Scientist: The target is an SRPBCC domain-containing protein from Corynebacterium.

Target sequence: MGKLVGMTREKRGQISANVLSIPTIFDHPRDHVWKFVTTSETLVTFYGSFSGDPASGEVTLIMVEAPDNPGTAVINRCVAPELLDVTLSDGEGNPWSLILKLEALDDDHTRVEFIQDIAGFETMAADVGAGWEFYIDRWVAAMAGEDVEKIAWEDYAPLAQQYEPEVNGSPS

Starting binder, the first parent: RIIYEDPDVSVLALFLPFGYGDDDDDGKVLKSITLLAYFREDGKSRRRRARASFYKKDGELYVRVER

Predicted starting complex, target first:
């Protein structure tokens, strides 16, 4: 993470066979990483808030960047602290299928794999990849106690150019 | 890729309408949403609430952001 004048940020993720996959290593125990992303009060510091009872199988989600556009997160599977499988919808079009997988590398480090099926969304998939890297890096910063607002979207928007060949090219 | 009518503005793609059919390729607005948009002004990035409209035309996805 971080912006450097005269340097280009390299994407971490890849798109292959209509799957966007973004790996990230967190310098925190797996249970802590899990709790941070599954608790509304911590999630809102970098992504959005949710309301409702997750045990019911769905919650209302409001992303910080679009506070007037509430959506629904349907919880398809939740195996704490390692797997969260959700379907996001705003009531229009086809919903998004998202999976988070958490692997403990050791007591203080967690590998998180973000996975999204982008079949049917090819025209925007590159921009979606840039967007998720932005929010995941905000997640890293929030857990580190750093100022999330110092992470600048203008450093992430160009990542779409790096993702685009993987969407439009076979076998990229 | 999303094509911006104004190249000095960008929005996060995570707010885009989910899915488009083949019959949506006529310039009709697919979704309008008020969101935080990022404007490049005098070499600086500034974030403001703005109305964004997304539409598809000639096989391409466009966004128009009101300043």
């Amino acid at each position: 993470m971080g912006k450097l004048v005269g340097m280009t940020r390299e994407k971490r993720g890849q798109i292959s066979a209509n799957v966007l996959s973004i790996p990230t290593i967190f310098d925190h125990p797996r249970d802590h990483v899990w709790k941070f992303v599954t608790t509304s009060e911590t999630l809102v510091t970098f992504y959005g808030s949710f309301s409702g009872d997750p045990a019911s199988g769905e919650v209302t989600l409001i992303m910080v960047e679009a506070p007037d556009n509430p959506g629904t997160a349907v919880i398809n599977r939740c195996v704490a602290p390692e797997l969260l499988d959700v379907t996001l919808s705003d009531g229009e079009g086809n919903p998004w299928s998202l999976i988070l997988k958490l692997e403990a590398l050791d007591d203080d480090h967690t590998r998180v794999e973000f996975i999204q099926d982008i079949a049917g969304f090819e025209t925007m998939a590159a921009d979606v990849g840039a967007g998720w890297e932005f929010y995941i890096d905000r997640w890293v910063a929030a857990m580190a106690g750093e100022d999330v607002e110092k992470i600048a979207w203008e450093d992430y928007a160009p990542l779409a150019q790096q993702y685009e060949p993987e969407v439009n090219g076979s076998p990229s | 890729r999303i094509i911006y009518e104004d190249p000095d503005v960008s929005v996060l793609a995570l707010f885009l309408p989910f899915g488009y059919g083949d019959d949506d390729d006529d310039g009709k607005v697919l979704k309008s949403i008020t969101l935080l948009a990022y404007f490049r002004e005098d070499g600086k990035s500034r974030r403001r609430r703005a109305r964004a409209s997304f539409y598809k035309k000639d096989g391409e996805l466009y966004v128009r952001v009101e300043r």

Every structure and every effect on binding discussed here is inferred by a structure prediction model; none is measured.

Do I2T, F18D and Y20H, all in the binder's first loop, do anything to binding at all?

Colleague: Yes, together they are predicted to weaken it greatly. In the parent, Ile2 packs on the target's Asp127 and its backbone hydrogen-bonds there. Phe18 packs on the target's Asp90, Gly93 and Trp96, while Tyr20 only grazes Thr123. The variant has no trustworthy placement, so its new contacts can't be read. One likely problem is F18D, which brings a negative charge towards the target's Asp90. The parent stays.

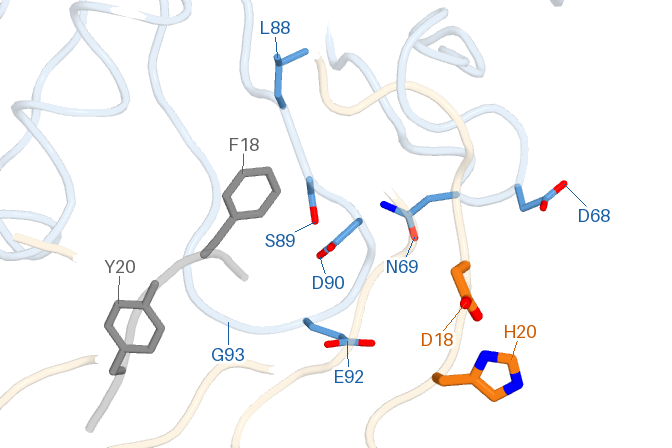
F18D and Y20H near the target's Asp90, Glu92 and Gly93, with the variant laid onto the earlier design's pose; old side chains are gray, new ones orange and target residues blue. Throughout, dashed lines are the polar contacts of just the one model drawn; the text counts only contacts that most of the models share.

Scientist: Is binding to the target preserved, improved or reduced following L14Y in the loop plus K31Q and Y38H on the first strand?

Colleague: Reduced, and by a wide margin in the prediction. Leu14 sits among the target's Met63, Trp96, Val128, Gly131, Trp132 and Tyr135. Lys31 forms salt bridges with Asp90 and Glu92, and Tyr38 hydrogen-bonds to Glu65 and packs on Trp153. Again the model can't place the variant confidently. Neutral Gln31 can't replace lysine's charge pairing, which may contribute, but the three mutations aren't separated. The parent is unchanged.

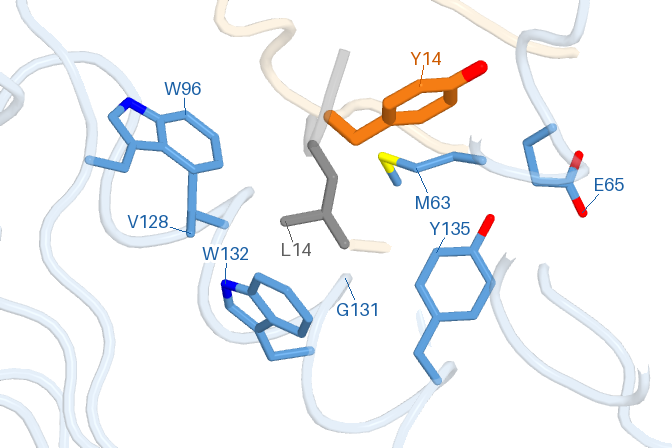
L14Y beside the target's Met63, Trp96, Trp132 and Tyr135, with the variant laid onto the earlier design's pose.

Scientist: I'm curious whether L12P in the loop, with T34N and L35V on the first strand, leaves the target bound more firmly than the parent does.

Colleague: Yes, more firmly, by prediction. Pro12 keeps Leu12's packing on the target's Phe134, Tyr135 and Trp153 but gives up Glu65. Asn34 gains a hydrogen bond to Asp68, where Thr34 only brushed past, and Val35 touches the target as lightly as Leu35 did. A few contacts elsewhere disappear, including Lys31's salt bridge with Glu92. The contacts don't clearly explain the gain, and no single mutation can claim it. All three carry forward in the new parent.

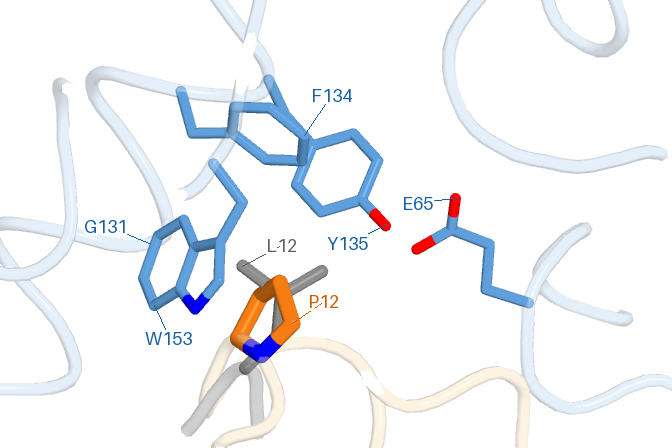
L12P near the target's Glu65, Phe134, Tyr135 and Trp153.

Scientist: Should I prioritize P12S, Y20F and N34D when choosing which binders to make?

Colleague: No particular reason; predicted binding is about the same. Ser12 still packs on the target's Phe134 and Trp153 and adds hydrogen bonds to Glu65 and Tyr135. Phe20 loses Tyr20's packing on Phe121. Asp34 swaps a hydrogen bond to Asp68 for an unfavorable like charge, though its backbone now bonds to Asn69. Perhaps the new polar contacts offset those costs. The parent stays.

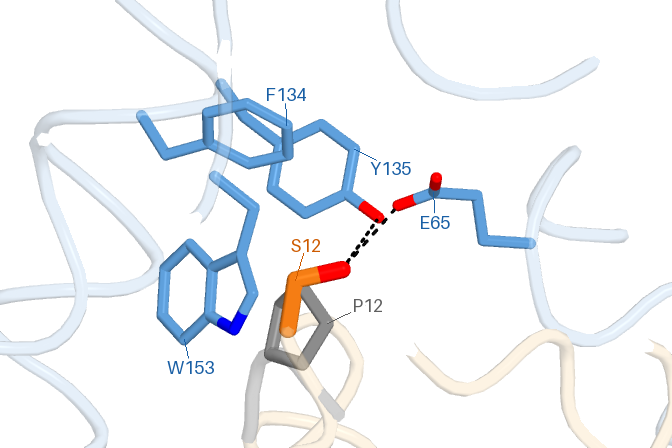
P12S near the target's Glu65, Phe134, Tyr135 and Trp153.

Scientist: Do L14N, Y20Q and R47I, the last on the second strand, do anything to binding at all?

Colleague: Not really; the prediction is neutral. Asn14 keeps the target's Gly131, Trp132 and Tyr135 but loses Trp96. Gln20 packs on Gly120, Phe121 and Thr123 and hydrogen-bonds to Gly120 and Thr123. Ile47 has no steady contact, whereas Arg47 makes salt bridges with Glu65 and Glu149. Gln20's polar contacts may compensate for that lost charge pairing. The parent remains in place.

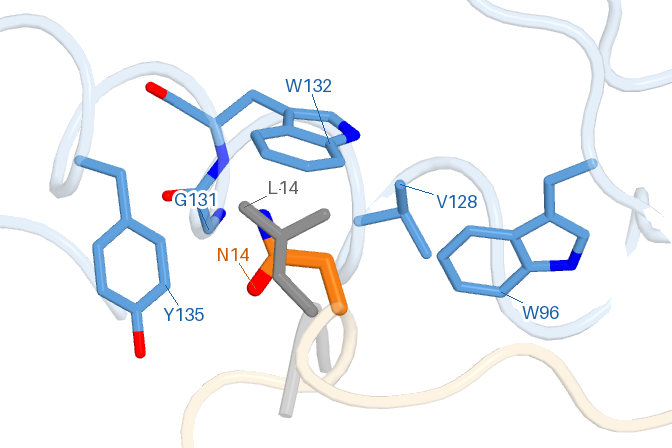
L14N beside the target's Trp96, Gly131, Trp132 and Tyr135.

Scientist: Is binding preserved, improved or reduced following R1K, A13I and L14Y, all in the loop?

Colleague: Reduced, according to the prediction. Lys1 keeps the backbone bond with the target's Thr123 but loses Arg1's salt bridges to Asp127 and Glu164. Ile13 makes only loose contacts where Ala13 packed on Asp127 and Val128. Tyr14 leaves Trp96, Gly131 and Trp132, packing instead on Met63 and Tyr135 and bonding to Glu65's backbone. Tyrosine may simply be too large for leucine's place. The parent stays.

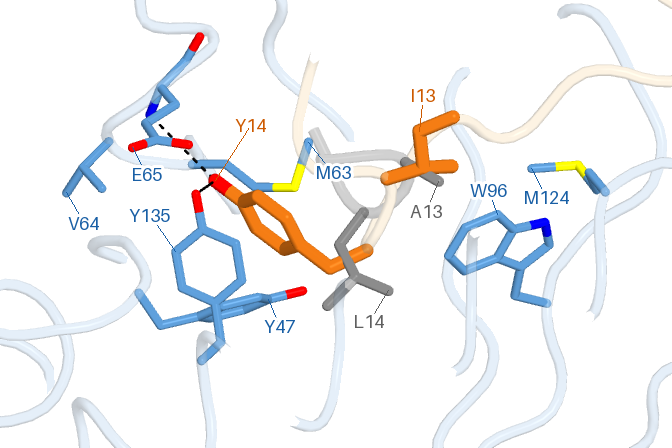
L14Y and A13I near the target's Met63, Glu65, Trp96, Met124 and Tyr135.

Scientist: Does the target end up bound more firmly than by the parent with L14P, L36N on the first strand and V63A on the third?

Colleague: Yes, more firmly, in the model's estimate. Pro14 keeps all of Leu14's packing, on the target's Trp96, Gly131, Trp132 and Tyr135. Asn36 retains Leu36's backbone pairing with and packing on Glu65, then adds a side-chain hydrogen bond to it. Position 63 has no steady contact before or after. Asparagine's polarity probably suits Glu65 better than leucine did, though the gain belongs to the trio. These three join L12P, T34N and L35V in the new parent.

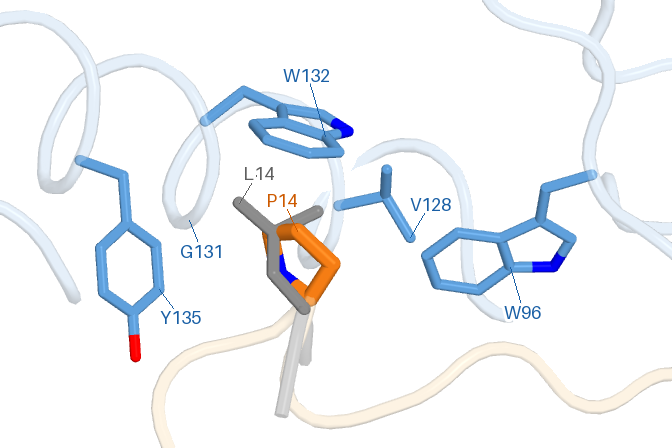
L14P beside the target's Trp96, Gly131, Trp132 and Tyr135.

Scientist: Should I prioritize R1Q, S10M and G19D, all in the loop?

Colleague: No, deprioritize them; predicted binding falls. Gln1 still pairs with the target's Thr123 through its backbone and packs on Ala160 and Glu164, but Arg1's salt bridges to Asp127 and Glu164 are gone. Met10 replaces Ser10's hydrogen bond to Trp153 with packing on Trp153 and Ala157. Asp19 gains a hydrogen bond to Asn94. The likeliest cost is glutamine's missing charge opposite two acids. The parent holds.

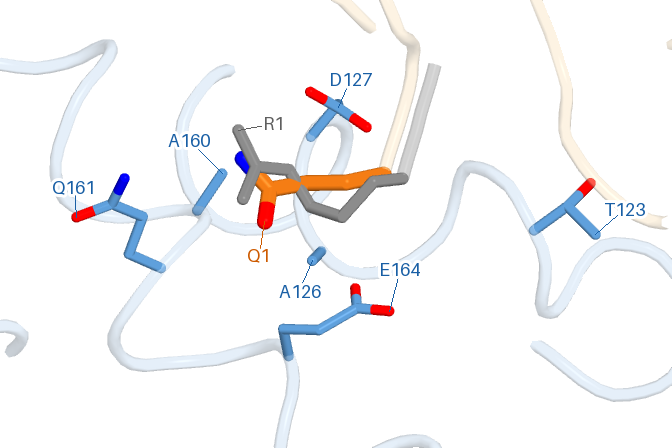
R1Q near the target's Thr123, Asp127, Ala160, Gln161 and Glu164.

Scientist: Do F15S in the loop, K31R on the first strand and E60D on the third do anything to binding?

Colleague: Not really; predicted binding is about level. Phe15 merely grazes the target's Met63 and Ala66, while Ser15 hydrogen-bonds to Tyr135. Arg31 preserves the salt bridge with Asp90 and also packs on Glu92. Asp60 loses only a faint touch on Thr123. Keeping a positive charge at 31 probably helps hold things steady. The parent doesn't change.

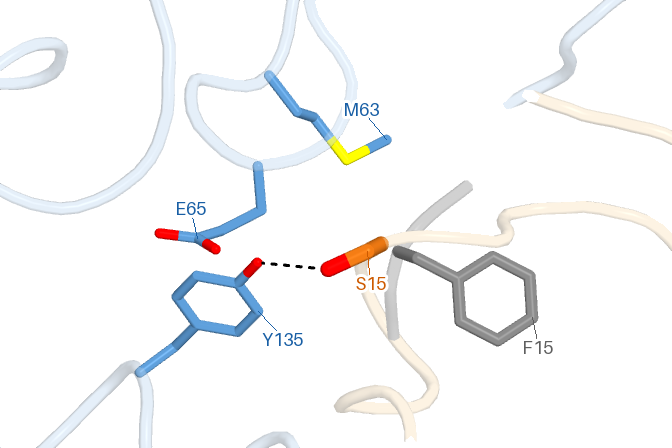
F15S near the target's Met63, Glu65 and Tyr135.

Scientist: With I2K, P12N and G19Q in the loop, is binding preserved, improved or reduced?

Colleague: Reduced, with a large predicted drop. Lys2 keeps its backbone bond to the target's Asp127 and adds a salt bridge there, but loses Ile2's packing on Met124. Asn12 still packs on Phe134 and Trp153, and Gln19 packs on Asn94. Nearby, Ala13 loses Asp127 and Val128, and Pro14 loses Trp132. These changes don't fully explain so large a fall. The parent stays.

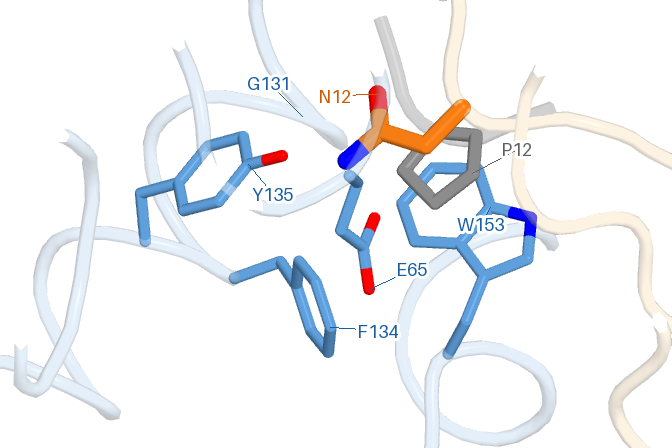
P12N near the target's Glu65, Phe134, Tyr135 and Trp153.

Scientist: Would I2K, P14A and Y38R leave the target bound more firmly than the parent does?

Colleague: No, far less firmly, by prediction. The whole binder shifts. Lys2 has no steady contact, and Ala14 keeps only the target's Gly131. Arg38 forms salt bridges with Glu65 and Glu149 but sits near the like-charged Arg138, and Tyr38's packing on Trp153 is gone. Arg1's backbone bond with Thr123 and Ser10's bond to Trp153 also vanish. With so much moving, the cause can't be pinned to one mutation. The parent is kept.

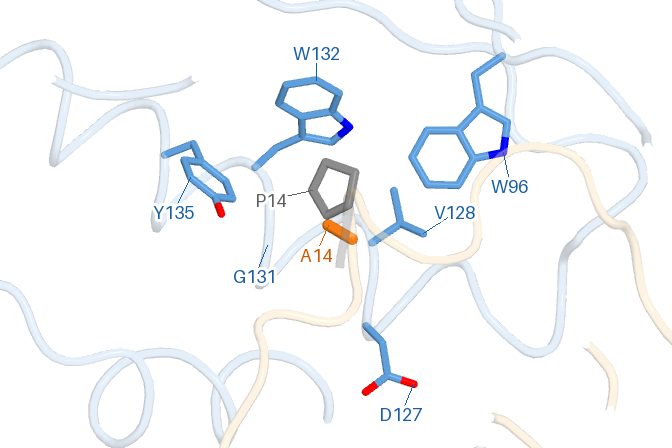
P14A near the target's Trp96, Val128, Gly131, Trp132 and Tyr135.

Scientist: Should I prioritize P14A, Y20F and N34T?

Colleague: No particular reason; binding is predicted to be much the same. Ala14 keeps the target's Gly131, Trp132 and Tyr135, losing Trp96. Phe20 still packs on Met124 but loses Phe121, Thr123 and Tyr20's side-chain hydrogen bonds to the backbone of Thr123 and Met124. Thr34 gives up a backbone bond to Asn69. New contacts from Pro12, Pro17 and Ser45 may make up the difference. The parent stays.

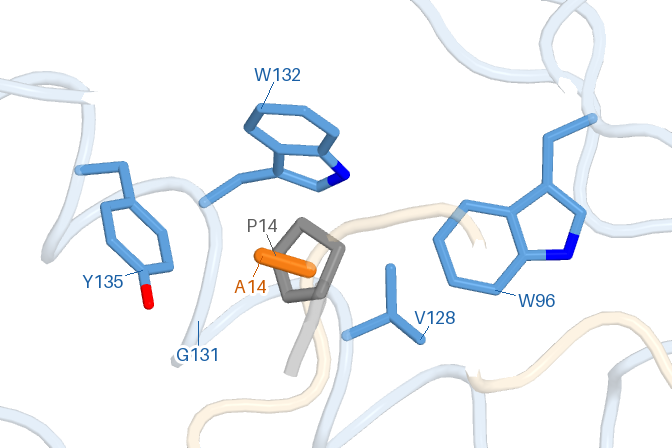
P14A beside the target's Trp96, Gly131, Trp132 and Tyr135.

Scientist: Do R1H and A13S in the loop, plus I33H on the first strand, do anything to binding?

Colleague: Yes, they are expected to weaken it. His1 keeps the backbone bond with the target's Thr123 and packs on Glu164, but loses the salt bridges to Asp127 and Glu164. Ser13 still packs on Asp127 and Val128, though the backbone pairing with Gly131 goes. His33 packs on Asn69 just as Ile33 does. Histidine's weaker hold on a positive charge is a plausible reason. The parent is unchanged.

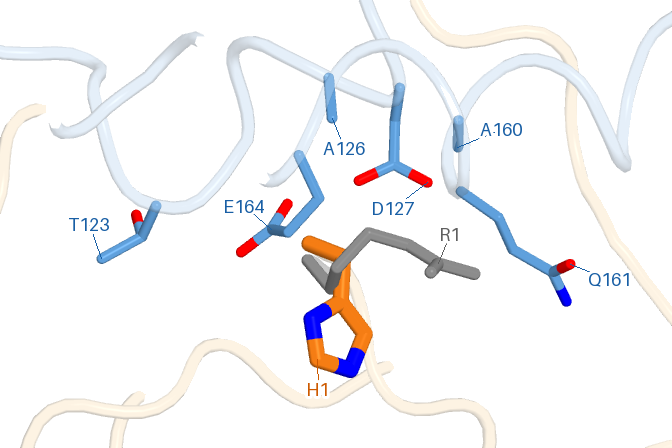
R1H near the target's Thr123, Asp127, Ala160 and Glu164.

Scientist: What follows Y20F with G59Q and L61P, the last on the third strand: binding preserved, improved or reduced?

Colleague: Reduced, and severely, in the prediction. Tyr20 and Leu61 both pack on the target's Thr123 and Met124, and Gly59 lightly touches Thr123. The variant gets no reliable placement, so there are no new contacts to compare. Y20F sits in two roughly neutral designs, so suspicion falls more on G59Q or L61P, without separating them. The parent stays.

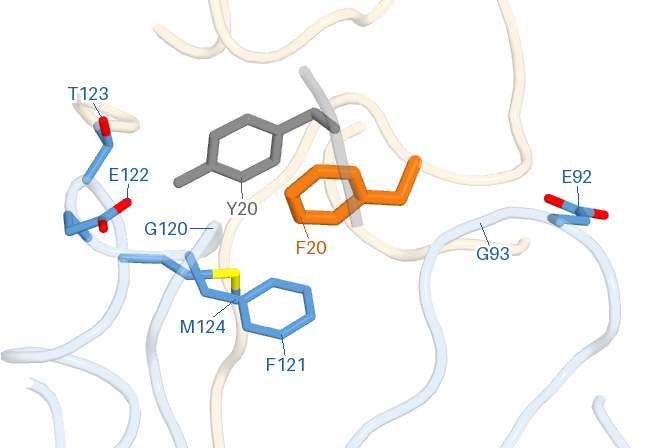
Y20F near the target's Gly120, Phe121, Thr123 and Met124, with the variant laid onto the earlier design's pose.

Scientist: I'd like your view on whether I2M, L16D and R40K hold the target more firmly than the parent.

Colleague: No, less firmly, the model suggests. Met2 keeps the backbone bond to the target's Asp127 but loses Ile2's side-chain packing on Met124 and Asp127. Asp16 leaves Asn69, packs on Trp96 and hydrogen-bonds to Asn94's backbone. Position 40 on the first strand has no steady contact either way. The lost packing at position 2 may matter most, but that isn't isolated. The parent remains.

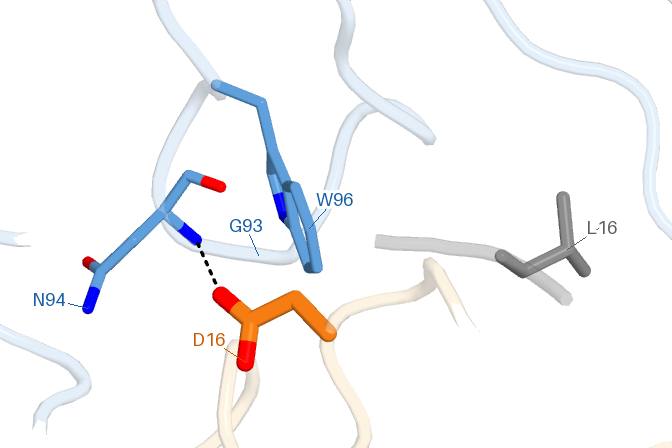
L16D near the target's Gly93, Asn94 and Trp96, with the old binder laid onto the new pose.

Scientist: Should I prioritize I2H, P14L and L61Q?

Colleague: No, deprioritize them; predicted binding falls steeply. His2 still packs on the target's Met124 but loses both contacts with Asp127. Leu14 keeps all of Pro14's packing and adds Met63. Gln61 barely reaches Met124, where Leu61 packs on both Thr123 and Met124. Arg1 also loses its salt bridge with Glu164. Polar glutamine is probably a poor match for Met124. The parent stays.

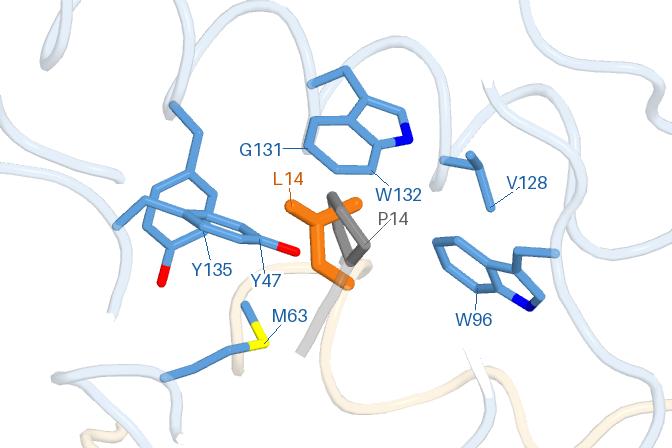
P14L beside the target's Met63, Trp96, Gly131, Trp132 and Tyr135.

Scientist: Do Y20H, Y38V and R47H do anything to binding?

Colleague: Yes, they weaken it, by prediction. His20 packs only on the target's Gly120, losing Phe121, Thr123, Met124 and the hydrogen bonds. Val38 still packs on Trp153 but not with a hydrogen bond to Glu65. His47 loses Arg47's salt bridges with Glu65 and Glu149. Valine has no polar group to offer Glu65, one plausible cost among several. The parent is kept.

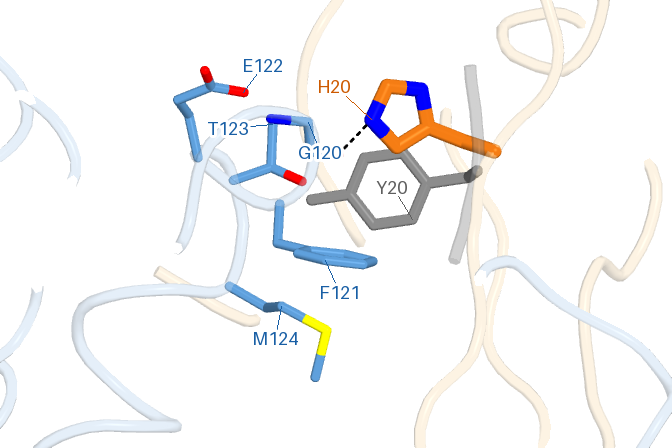
Y20H near the target's Gly120, Phe121, Thr123 and Met124.

Scientist: Which design is best overall, then?

Colleague: The current parent, with L12P, L14P, T34N, L35V, L36N and V63A. It is predicted to bind far better than the starting binder.

Final binder: RIIYEDPDVSVPAPFLPFGYGDDDDDGKVLKSINVNAYFREDGKSRRRRARASFYKKDGELYARVER

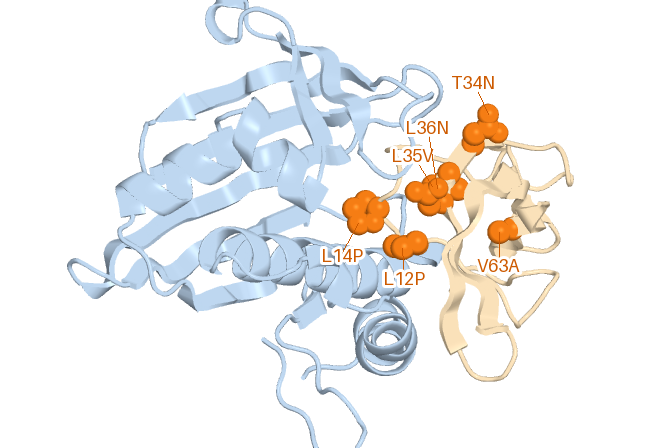
The whole final complex, with the target in pale blue, the binder in pale orange and the side chains that differ from the start as orange spheres.

Scientist: What does this target want from a binder?

Colleague: The predictions favor positive charge facing its acids. Keep Arg1 for Asp127 and Glu164: lysine, glutamine and histidine there all appear in weaker designs. Keep lysine or arginine at 31 for Asp90. Arg47 is less clear-cut, since isoleucine there appears in a neutral design.

Keep greasy side chains at 2 and 61, near Met124. Every replacement tried at either position sits in a losing design, though never alone. At 14, facing Trp96, Gly131, Trp132 and Tyr135, compact proline is the best choice so far; alanine and asparagine can be tolerated, while tyrosine appears only in losing designs.

Tyr38 is worth keeping, because it both packs on Trp153 and bonds to Glu65, and Asn36 adds another polar contact with Glu65. At 20, tyrosine, phenylalanine and glutamine can all work, but histidine appears only in weaker designs. Avoid acids at 18, close to Asp90. Since the mutations come in threes, treat these as leanings, not proof.